Researcher: The target is a bacterial dinitrogenase iron-molybdenum cofactor biosynthesis domain-containing protein: MLAIPVDIEYLSARSSHLFGNASVFALYDEKEDAFDFRDNPGCGNGIKTAEALIAWKVKKVTYAFLGDGPFKTMIDNGIDVYHIGKERMPLSKIVEGLKANRFIRVDPSNASEYLDPGTASGDCQCGCSHA

The starting binder is a nanobody, numbered sequentially along its chain: QVQLVESGGSLVQPGGSLRLSCAASGRTSGLYNMGWFRQAPGKEREFVAAIRWSDGTTNYADSAKGRFTLSRDNTKNTVYLQMNSLKPDDTAVYYCAAAIPLSSGSIRRIKEYWGQGTQVTVSS

Predicted starting complex, target first:
């Protein structure tokens, strides 16, 4: 199962720049070649988001921006982490790119090059609810 | 099956306004999202705006924020896109899109439906 953060729930969606602040994930089932959508119960917190993906038994995740905490949490639990670049990418292109091995698989040996948490503001304009 | 019928596309001058509408008919029970995508010549289709049917939450592409407003009429299963301050770069075919879950529950397998599109041209 592949998890992709999204801002909208369409098959024609593009990936979100957000990870911990993404309100929804697209879940690609490789066996059925189909997408499901699921709300992020950890929205607002990168580590809690990673824990949700672990609980869902996700095996692969793609990201644009990702911090050290959620990265370590996912790697320690056997999730393969892929950097897709910093552009918002159509879901179908992400699946195609993974099948074609076009993305960087991130592990402890290269994490310093590819992890970028993005802005430190934490301002969520398109994802999680605000108190 | 769901049918989407767009209307309101036209030729307008830069700085002008248009209101697009899209009505959903057929098996619309469980309608989850409705919204708009657009495709300019030679470009990939891109998201414009969408509304979640359950709570009215809207999401806008960066190119639409501040200029476009999405609204709905729940009783007619219709969405409206008010487009203000139109620029030549807004020239595209605008497609209505709807998402309907194929199953109930927290994990949502969706079926995506599309209209035939309505042409918006912004030119002097």

How does it sit?

Modeller: All structures and binding effects here are computed, not measured, and may be mistaken. The binder surrounds target Y10 with residues from all three CDRs and the framework. In CDR3, R108 and R109 lie along a target strand and form salt bridges with nearby acids.

Researcher: The best design so far is our reference. What does the first round, I107H, do?

Modeller: It ranks lower than the start. In CDR3, I107 rests against target D36 and R38. Histidine hydrogen-bonds to D36 but lets go of R38, while binder I110 loses target Y10 and L11. The new bond apparently does not repay those losses.

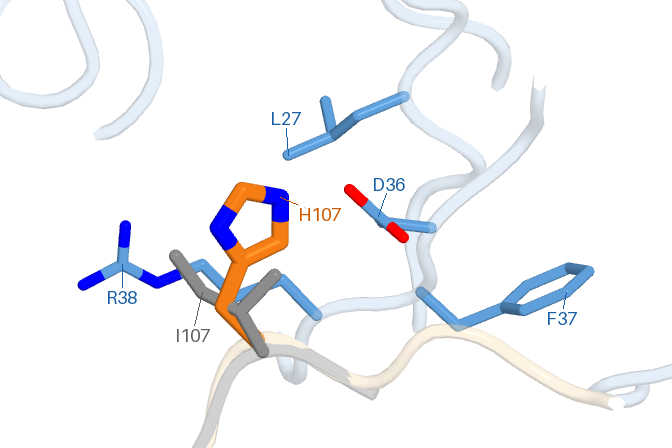
I107H near target D36, F37 and R38, with the old side chain gray, the new one orange and target residues blue. The close-ups each come from a single predicted structure, whose polar contacts are dashed; the text counts only contacts that most of the models share.

Researcher: What about A50M+A99H?

Modeller: The pair is predicted to bind worse. Both alanines, in CDR2 and CDR3 respectively, touch target Y10. H99 still does, but M50 finds no steady partner, and binder N33 and G35 lose contacts with Y10. Larger side chains may crowd the tyrosine, though neither replacement can be blamed individually.

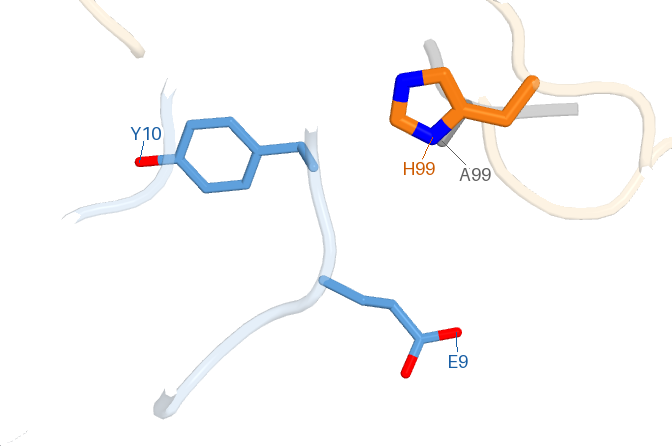
A99H beside target E9 and Y10.

Researcher: And R52Y, in CDR2?

Modeller: This one is predicted to bind more tightly and becomes the reference. Arginine forms a salt bridge with target E9. Tyrosine hydrogen-bonds to that acid instead and lies against target I8, E9 and H130, while binder N33 gains hydrogen bonds to Y10. A ring with a hydroxyl plausibly suits a site that is partly nonpolar and partly acidic.

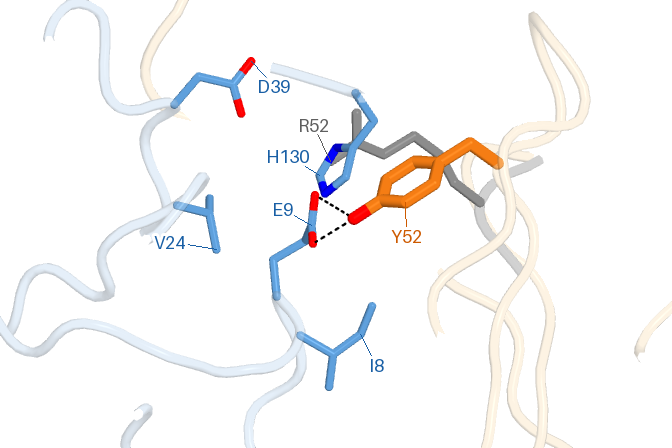
R52Y among target I8, E9, V24, D39 and H130.

Researcher: With Y52 in place, how does I107G fare?

Modeller: It ranks lower. Isoleucine covers target D36 and R38, whereas glycine only grazes F37 and R38. Removing the side chain probably leaves that surface exposed and may loosen CDR3.

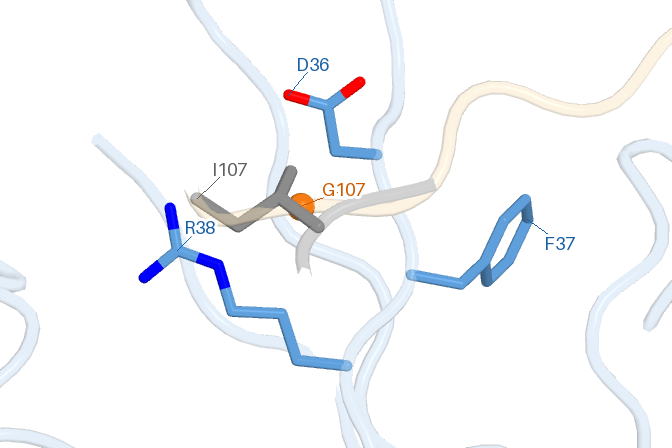
I107G opposite target D36, F37 and R38.

Researcher: What happens next door, with S106P?

Modeller: The design is predicted to bind better, so P106 joins Y52 in the reference. Serine hydrogen-bonds to target R38, while proline merely brushes F37, R38 and D39. The contacts don't explain the gain. Proline restricts the backbone and might hold CDR3 in a useful shape.

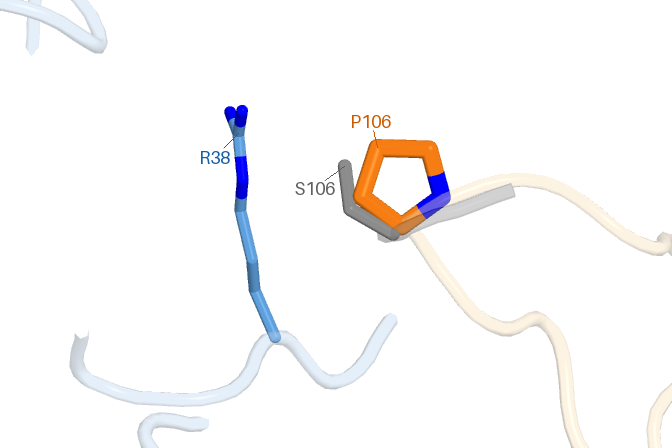
S106P next to target R38.

Researcher: How about I107T+R109K, both in CDR3?

Modeller: Together they are predicted to bind more weakly. Threonine keeps target D36 but loses R38. R109 forms salt bridges with target E32 and D36 and hydrogen-bonds to the F35 backbone, and of these, lysine retains only the D36 bridge. Both positions give something up, so this round cannot divide the cost.

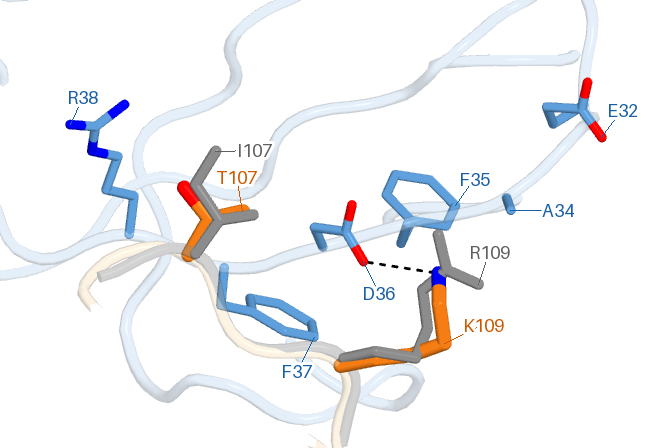
I107T+R109K along target E32 and A34 through R38.

Researcher: What comes of D55R+E112D?

Modeller: That combination ranks higher, and both replacements carry forward. In CDR2, D55 hardly reaches target H130, whereas arginine settles against A131. In CDR3, D112 keeps glutamate's contacts with target Y10 and L11 and adds hydrogen bonds to the S12 backbone and side chain, bonds that E112 makes in the starting design but not in the outgoing reference. Framework E44 also regains a salt bridge with target R14. The shorter acid may fit this loop more neatly, but either replacement could be responsible.

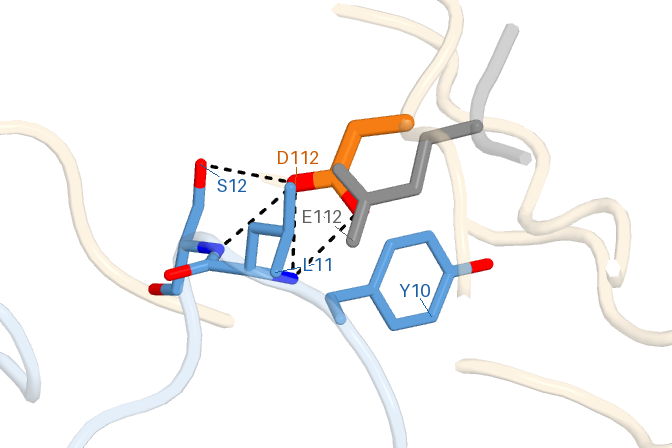
E112D beside target Y10, L11 and S12.

Researcher: Against that reference, what does R109E do?

Modeller: It ranks far lower. Arginine links CDR3 to target E32, D36 and the F35 backbone. With glutamate, the model cannot place the binder reliably, so there are no new contacts to read. Repulsion from the two target acids is a likely cause.

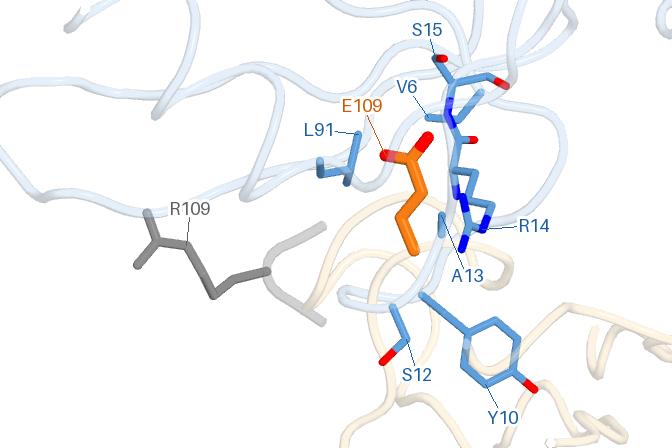
R109E, with the variant laid onto the earlier design's pose and target Y10, S12 and R14 among the residues drawn.

Researcher: And the uncharged R109N?

Modeller: It is predicted to bind much worse. Asparagine touches target A34 and makes a backbone-to-backbone hydrogen bond with F35, but both salt bridges disappear. Binder Y32 also loses its hydrogen bond to target E9. Avoiding repulsion seems insufficient here, which points to a need for positive charge and reach.

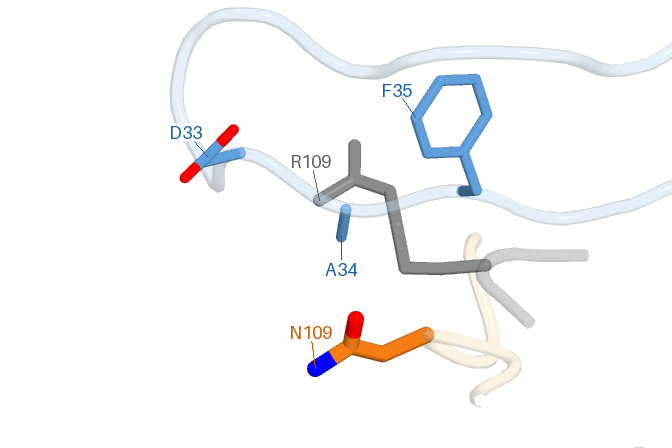
R109N near target D33, A34 and F35, with the old binder laid onto the new pose.

Researcher: What if Y52R restores the original CDR2 residue?

Modeller: Predicted binding is much weaker. Tyrosine's hydrogen bond to target E9 gives way to a salt bridge with D39, and binder N33 loses its hydrogen bonds to Y10. This agrees with the earlier round at this position: tyrosine may help seat its neighbours around the target loop, which an extra salt bridge does not replace.

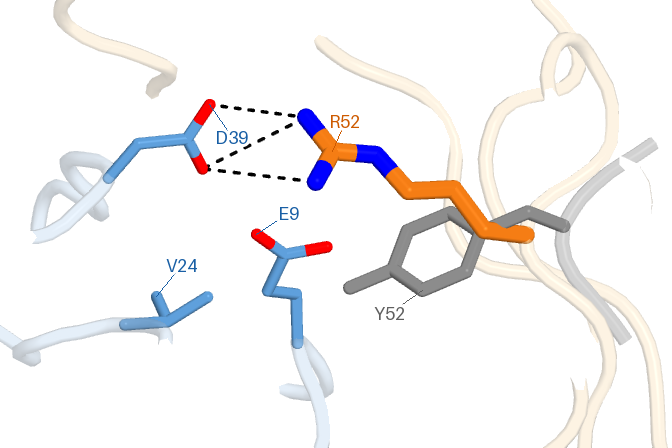
Y52R near target E9, V24 and D39.

Researcher: Also in CDR2, how does N59V do?

Modeller: It ranks much lower. Asparagine and valine both contact target I8, so the direct contacts explain little. Elsewhere, framework F37 loses I8 and binder N33 loses its backbone bond to Y10, though A50 and Y52 pick up I8. The branched side chain may shift how the target loop sits.

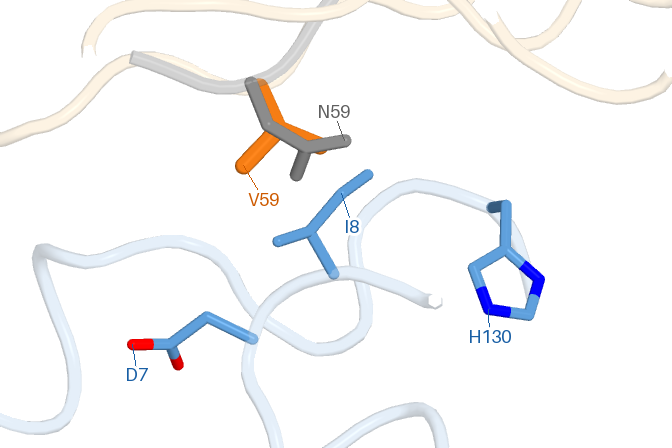
N59V beside target D7, I8 and H130.

Researcher: Back in CDR3, what about I107E?

Modeller: The variant is predicted to bind far more weakly. Isoleucine's contacts with target D36 and R38 vanish, and glutamate only skims E32. It forms no salt bridge with R38, perhaps because the surrounding acids push it away.

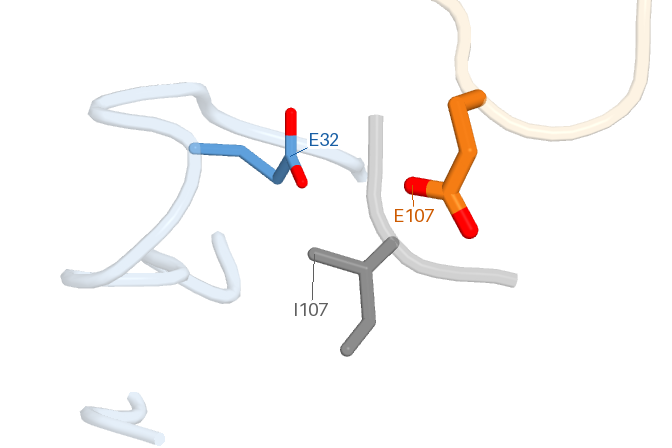
I107E near target E32, with the old binder laid onto the new pose.

Researcher: And an acid in CDR2, N59E?

Modeller: That ranks far below the reference. Asparagine sits against target I8, but the glutamate variant yields no trustworthy placement. Its charge may clash with nearby target D7. Since neutral valine also does badly, charge is unlikely to be the whole story at this position.

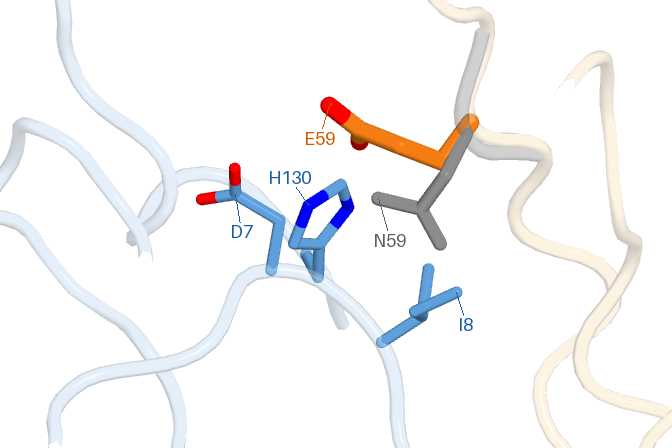
N59E near target D7, I8 and H130, with the variant laid onto the earlier design's pose.

Researcher: What does R108I do to CDR3?

Modeller: It is predicted to bind far worse. R108 forms salt bridges with target E9 and D39 while its backbone pairs with F37, tying the target's loop and strand to one binder residue. With isoleucine, no dependable complex emerges. A nonpolar side chain cannot make those bridges, which probably accounts for the drop.

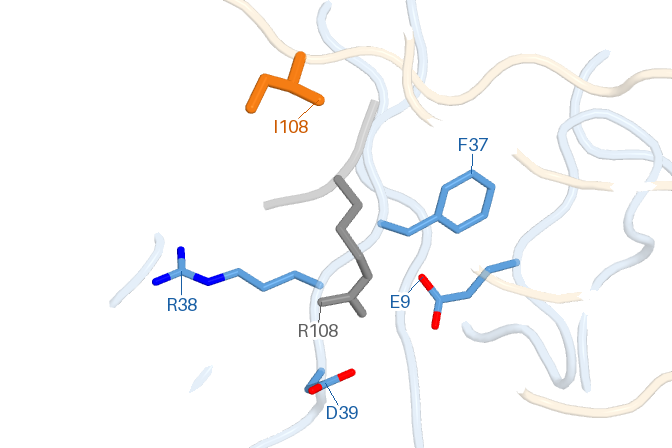
R108I near target E9, F37, R38 and D39, with the variant laid onto the earlier design's pose.

Researcher: How does R109K fare on its own?

Modeller: It ranks lower, though by less than glutamate or asparagine there. Lysine keeps the salt bridge with target D36 but drops E32 and the F35 backbone bond. Charge seems to supply part of the benefit, with arginine's broad guanidinium group reaching more partners. This replacement could also account for the earlier decline with I107T+R109K, leaving threonine's effect unknown.

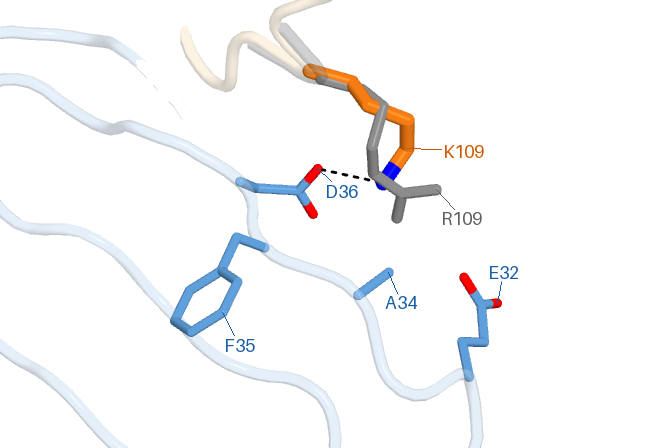
R109K facing target E32, A34, F35 and D36.

Researcher: And D112I, near the end of CDR3?

Modeller: The prediction is for much weaker binding. Aspartate accepts hydrogen bonds from target L11 and S12, and the isoleucine variant has no reliable position on the target. Its side chain cannot accept such bonds, so it would probably leave those polar groups unsatisfied.

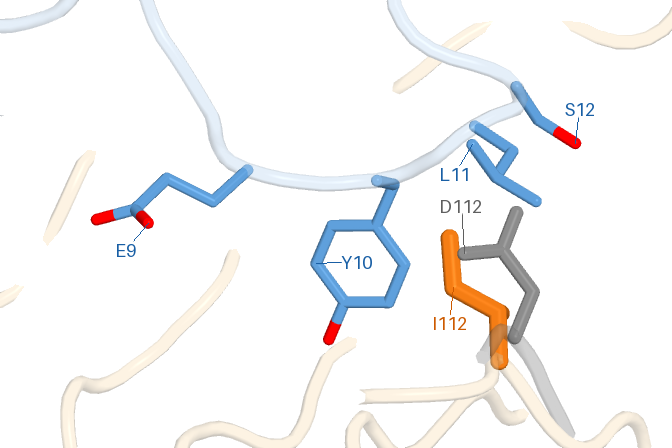
D112I near target E9 through S12, with the variant laid onto the earlier design's pose.

Researcher: Which design comes out best overall?

Modeller: The one carrying R52Y+D55R+S106P+E112D, which ranks far higher than the start and has a confidently predicted interface: QVQLVESGGSLVQPGGSLRLSCAASGRTSGLYNMGWFRQAPGKEREFVAAIYWSRGTTNYADSAKGRFTLSRDNTKNTVYLQMNSLKPDDTAVYYCAAAIPLSSGPIRRIKDYWGQGTQVTVSS

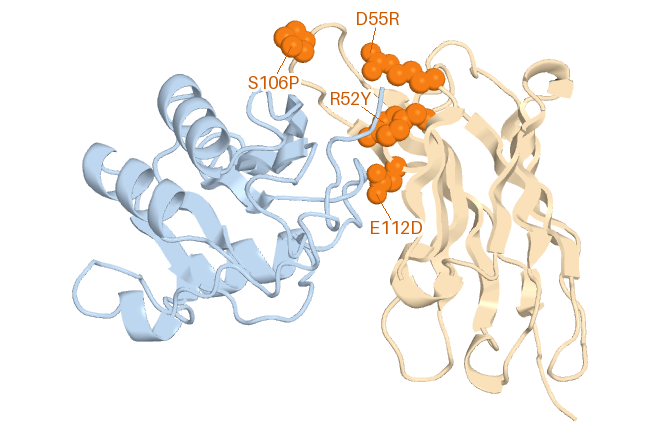
The final complex, with the target pale blue, the binder pale orange and side chains that differ from the start as orange spheres.

Researcher: So what does this target want from a binder?

Modeller: The predictions favor arginines at binder positions 108 and 109, one bridging target E9 and D39, the other E32 and D36. Beside them, isoleucine at 107 covers target D36 and R38 better than the alternatives tried, and proline is preferred to serine at 106.

Along the target loop from I8 to S12, they favor tyrosine at binder position 52, asparagine at 59 and a hydrogen-bond acceptor such as aspartate at 112. D112 and R55 are supported only as a pair. Binder N33, framework F37, A97 and A99 enclose target Y10, and small residues at 50 and 99 look the safer choice.

They disfavor acids at 59, 107 and 109, lysine or asparagine in place of R109, a return to arginine at 52, and nonpolar replacements for N59, R108 or D112.